# Fitting an antibody to an HPt domain protein

The target is a bacterial HPt domain-containing protein. Its binding site is mostly helical, combining an acid-rich stretch, a cluster of hydrophobic side chains and a helix face lined with small residues.

Target sequence: MNALKWDREFAMEQAADDRELLQELLTIFKDSLQADVLLIEQGLEEESPSKVCSAAHSIKGASASLGIMGIKELALIIEEESRAGGLETARLKLPELQSLLHQVQNL

Starting antibody Fv: VH: QVQLVQSGAEVKKPGASVKVSCKAFGYTSTRYAIHWVRQAPGQGLEWVGWIMFNSGKTRYAQKFQGRVTMTRDTSISTAYMELSRLRSDDTAVYYCARAPLLELGTMDSWGQGTMVTVSS VL: DIQMTQSPSSVSASVGDRVTIACQASQYIGYAVNWYQQRPGKAPQLLIYAADILQSGVPSRFSGSGSGTDFTLTINSLQPEDFATYYCQQAEGRSITFGGGTKLEIK

The two are predicted to dock like this:
């Protein structure tokens, strides 16, 4: 999907041109993303910018490594604001992040 | 705390082989790769190859293809690198390093290094 | 194989200085660049991955930038523990290469 902005060529290069490895990495990514989105939800409920920031940082790193630029870009915005102690962007963007998480399940 | 501990220094003659071990402590998963990187005295870092700890799949730098074999034993959380037909320019410190599978090229934890000296 | 050309090979600086180190890939690699610090007699340590993502526990005075073929490590306000050798590394999984290193020395 255009929303994910997935750089498939980059992802295949990161997987050493091994399609089976790429599928394993995508499975691990799906699990990691689901857990980190939950941590963002929990951090927003607890009003904890540090918890949101840590989870957003993790999402950013994993998505960047697989070339999933739509998720990387969203995680960056959330991380930057939450590092400064703000949570409004994370609240406003959480539905979009959850939508991207749903789209990732189809990969 | 994740830690990689390597076997001790080795002195070898040209033509021999060396096998270096790398034991992982504090890891709860086998979803990582172990890289081997060497550094000749006073020189930079040179990648030798990686092994995926879960599957045993390997990739070697072209320079070492045919001379290096990487293996692992999951029951003792240990990876091995064997380099054959040694020559004096193989003298180096050999490091093992861990990369999580999501970031396969990213070596986020390193062993202490094993000095291998090849001299006649 | 992708060659990584690192410059300068050495730099002298004082505590408090700002230092930049450049790394150029021989072909497009997106953001698949890592940076390592190696203190004398020690193993390398990861500083930056995916071009600009700070490894956990690394001081914020370190930053990375760049994409494509041209990458930069920046150290703001040098501290005594920062005098070490720095390596860039292209991080594609099929073949790994390092830059030649930059030795950062006290002036």

Antibody residues carry H: for the heavy chain or L: for the light, target residues have no prefix, and numbering is sequential along each chain. All structures and outcomes here come from computation, not experiment. Each variant is built on and compared with the working design, the best so far.

## CDR-H1, CDR-L1 and their neighbours

H:Arg31 rests against Ile28. Would the H:R31W variant bind more weakly than the starting design, or more strongly?

Prediction: Weaker, most likely. The variant cannot be placed reliably on the target, so its contacts are unknown. Tryptophan may be too bulky here.

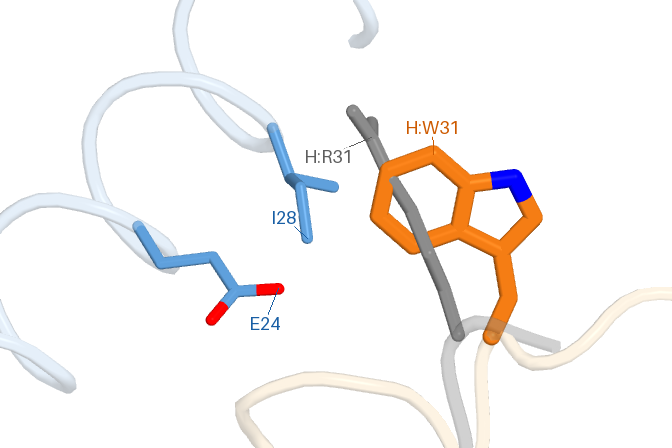
H:R31W overlaid on the earlier pose near Glu24 and Ile28, with the old side chain gray, the new one orange and target residues blue. Throughout, dashed lines are the polar contacts of just the one model drawn; the text goes by what most predictions agree on, which may be fewer bonds.

Say we engineer L:Y31A and L:G93D together. L:Tyr31 lies against Phe10 and Met69, while L:Gly93 grazes Glu13, Gln14 and Ala16. Gain, loss, or no real change in binding?

Prediction: Loss. No dependable pose emerges. Removing the ring could cost packing, and the aspartate could repel Glu13, but the effects cannot be separated.

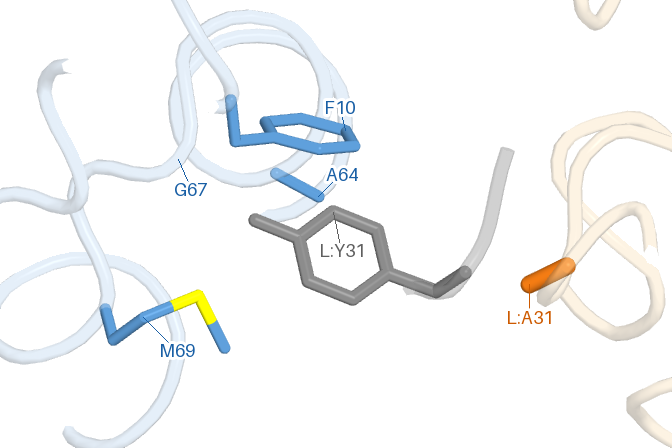
L:Y31A with Phe10, Ala64 and Met69.

L:Gly30 has no consistent contact with the target. Does L:G30R leave binding unchanged?

Prediction: No, binding goes up sharply. The arginine packs against Asp7 and Phe10 and forms salt bridges with Asp7, Glu9 and Glu13. A long, positive side chain probably suits this acidic cluster, which glycine cannot reach, although heavy-chain contacts also shift. L:G30R joins the working design.

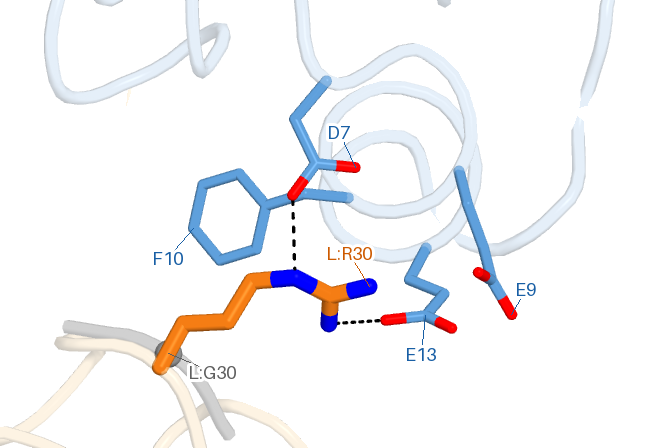
L:G30R with Asp7, Glu9, Phe10 and Glu13.

H:Arg31 now pairs with Glu24 as well as touching Ile28, and H:Leu101 meets Leu21. Would a variant with H:R31F and H:L101F bind more weakly than the working design, or more strongly?

Prediction: Much weaker, most likely. The pose is too uncertain to read. Rigid rings may crowd this helix, echoing H:R31W, but either edit could be responsible.

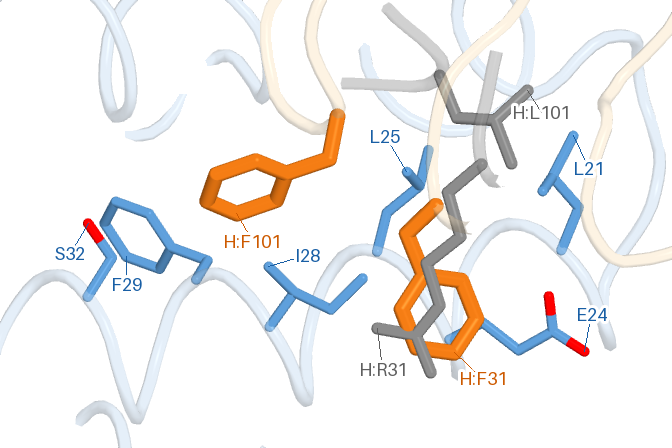
H:R31F and H:L101F with Leu21, Glu24, Leu25 and Ile28.

Say we introduce L:Y31L. In the working design, this tyrosine sits against Phe10, Ala64 and Met69 and hydrogen bonds to the Ala64 backbone. Gain, loss, or no real change?

Prediction: A large loss. Leucine keeps only the packing against Ala64, and CDR-H3 loses packing against Ser65. Being hydrophobic seems insufficient without tyrosine's broad ring and hydroxyl.

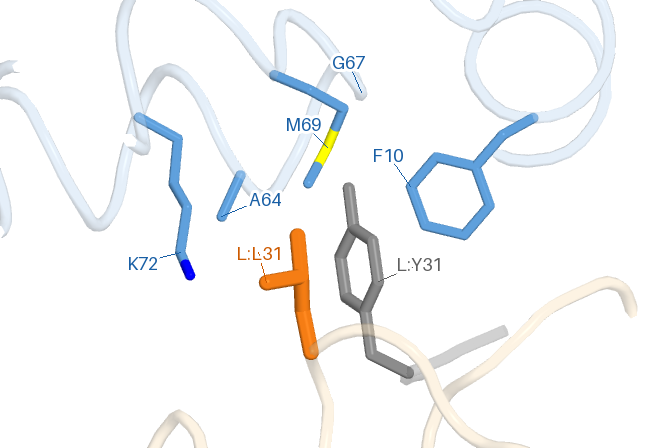
L:Y31L with Phe10, Ala64 and Met69.

## Around Phe10, Glu13 and Leu21

H:Met52 contacts Leu21, while L:Glu92 leans on Phe10, close to the similarly charged Glu13. Does combining H:M52I with L:E92T leave binding unchanged?

Prediction: No, binding goes up. Isoleucine keeps the Leu21 contact, and threonine only brushes Glu13 and Gln14. Relief of charge repulsion is a plausible reason, though neither edit is tested alone and heavy-chain salt bridges rearrange too. Both enter the working design.

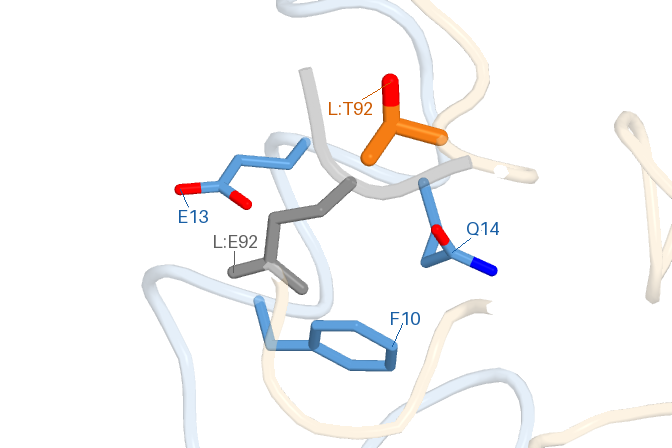
L:E92T with Phe10, Glu13 and Gln14.

Would L:T92N, replacing that lightly engaged threonine beside Glu13 and Gln14, make binding weaker or stronger?

Prediction: Probably neither; roughly equal. Asparagine packs against Glu13, but neighbouring L:Gly93 loses its backbone hydrogen bond to that residue, perhaps an even trade. Threonine stays.

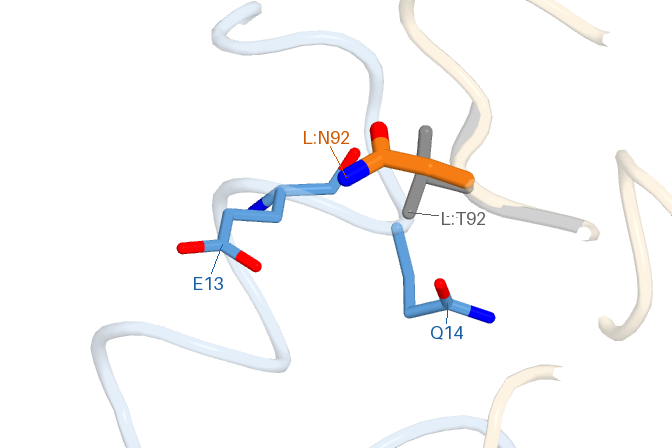
L:T92N with Glu13 and Gln14.

Say we make L:Y31D, putting an acid where tyrosine meets Phe10, Ala64 and Met69. Gain, loss, or no real change?

Prediction: A large loss. Aspartate forms a salt bridge with Lys72, but the ring's contacts vanish and L:Arg30 loses its bridges to Glu9 and Glu13. The new charge pair apparently cannot repay those costs.

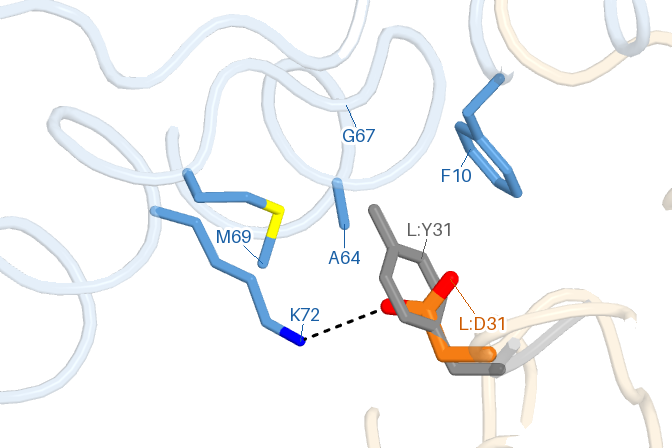
L:Y31D with Phe10, Ala64, Met69 and Lys72.

H:Leu104 only skims Gln14 and Leu21. Does H:L104K leave binding unchanged?

Prediction: Yes, essentially unchanged. Lysine hydrogen bonds to the Gln14 backbone, and the L:Ala91 backbone also bonds to Gln14. The cost of drawing a charge out of water may offset these additions. Leucine stays.

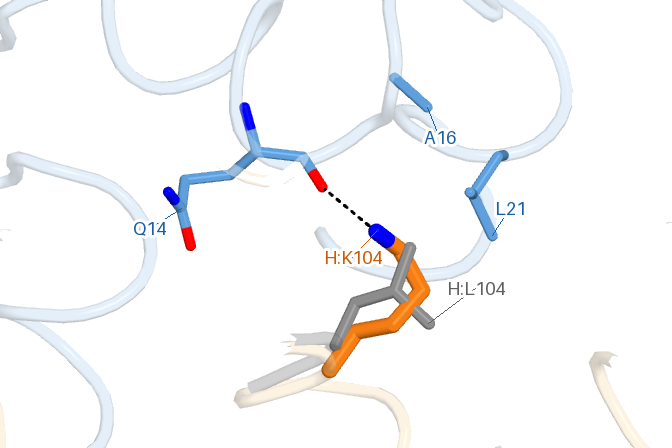
H:L104K with Gln14, Ala16 and Leu21.

L:Thr92 sits loosely by Glu13 and Gln14, and L:Gly93 bonds backbone to backbone with Glu13. Would L:T92N plus L:G93A bind more weakly, or more strongly?

Prediction: Probably neither; roughly equal. Both new residues make only glancing contact, and the hydrogen bond disappears, suggesting that it contributes little. Neither edit is kept.

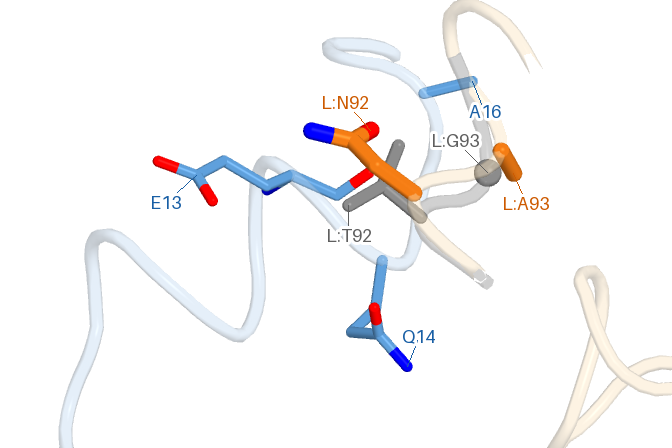
L:T92N and L:G93A with Glu13, Gln14 and Ala16.

## The Gly61 helix and the heavy-chain rim

Say we engineer L:I53N, at a position that presses against Lys60. Gain, loss, or no real change?

Prediction: Loss. Asparagine hardly reaches His57 or Lys60. Nearby, L:Tyr49 loses its packing against Gly61, and L:Leu54 its backbone hydrogen bond to His57. Isoleucine probably steadies this region by lying along the hydrocarbon part of the lysine.

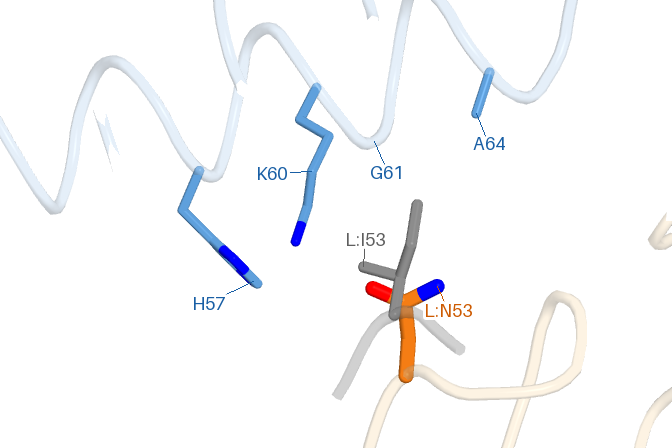
L:I53N with His57, Lys60 and Gly61.

H:Lys57 forms salt bridges with Asp18 and Glu20. Does H:K57N leave binding unchanged?

Prediction: Yes, about the same. Asparagine gives up the bridges and retains just a faint contact with Asp18. Water competes for surface charges, which may explain why these pairs count for little. The working design keeps lysine.

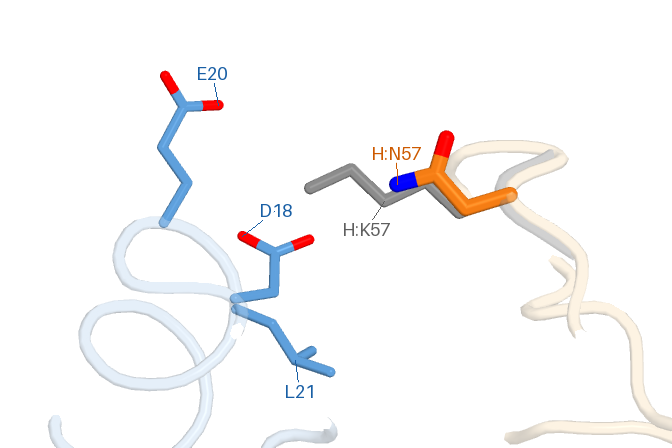
H:K57N with Asp18, Glu20 and Leu21.

H:Glu103 makes only marginal contact with Gly61, Ala62 and Ser65. Would the H:E103F variant bind more weakly, or more strongly?

Prediction: Stronger, most likely. Phenylalanine settles against those same residues. Their small size probably leaves a flat stretch of helix that a ring covers better than a water-loving carboxylate. H:E103F is carried forward.

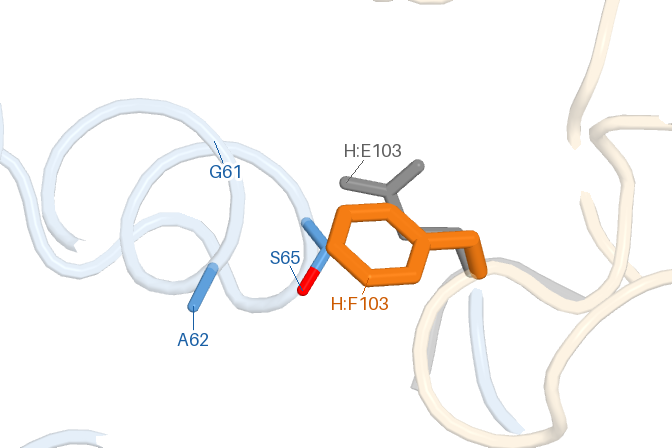
H:E103F with Gly61, Ala62 and Ser65.

Say we combine H:F103L with L:Y31D, replacing the ring over Gly61, Ala62 and Ser65 and the ring against Phe10, Ala64 and Met69. Gain, loss, or no real change?

Prediction: A large loss. Leucine merely grazes Gly61 and Ser65. Aspartate again pairs with Lys72 while L:Arg30 loses its bridges to Glu9 and Glu13. L:Y31D is very costly alone, so the leucine's share is unclear.

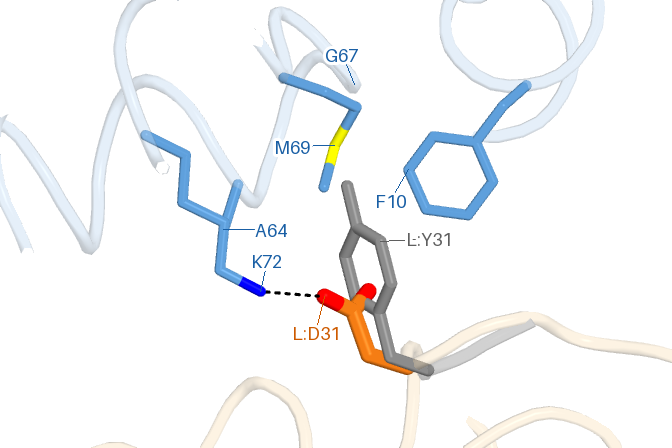
L:Y31D with Phe10, Ala64, Met69 and Lys72.

H:Arg31 touches Ile28, and H:Arg59 hydrogen bonds to the Ala16 backbone. Do H:R31N and H:R59E together leave binding unchanged?

Prediction: Yes, roughly unchanged. Asparagine still meets Ile28, while glutamate finds no lasting partner. Nearby polar links to Glu20 and Glu24 also go, as light-chain packing shifts. Neither arginine seems essential, but the edits are not adopted.

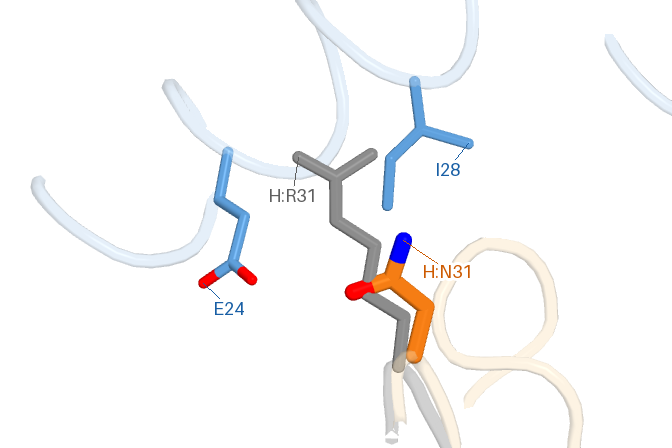
H:R31N with Glu24 and Ile28.

## The whole interface

The best design carries L:G30R, L:E92T, H:M52I and H:E103F. It is predicted to bind far better than the start, with a confidently modelled interface.

Final sequence: VH: QVQLVQSGAEVKKPGASVKVSCKAFGYTSTRYAIHWVRQAPGQGLEWVGWIIFNSGKTRYAQKFQGRVTMTRDTSISTAYMELSRLRSDDTAVYYCARAPLLFLGTMDSWGQGTMVTVSS VL: DIQMTQSPSSVSASVGDRVTIACQASQYIRYAVNWYQQRPGKAPQLLIYAADILQSGVPSRFSGSGSGTDFTLTINSLQPEDFATYYCQQATGRSITFGGGTKLEIK

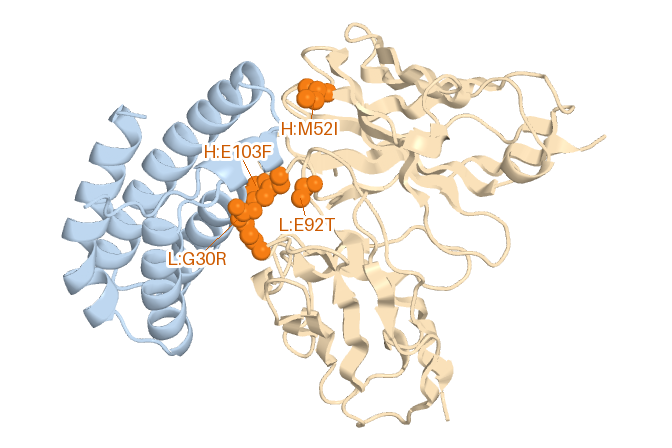
The final complex, with the target pale blue, the binder pale orange and side chains that differ from the start as orange spheres.

On the light chain, the predictions favor arginine at L:30, reaching Asp7, Glu9 and Glu13, beside tyrosine at L:31, spanning Phe10, Ala64 and Met69. They also prefer hydrophobic L:Ile53 against Lys60 and a neutral residue at L:92, although that gain is seen only alongside H:Ile52.

On the heavy chain, they favor an aromatic ring at H:103 over Gly61, Ala62 and Ser65. H:Leu101 and H:Leu102 cover the hydrophobic patch around Leu25 and Ile28, though neither is tested alone. Changing polar contacts at H:57, H:59 or H:104 makes little predicted difference.

For predicted affinity, avoid replacing L:Tyr31 with smaller or acidic residues, avoid making L:53 polar, and be wary of bulky rings at H:31 and possibly H:101.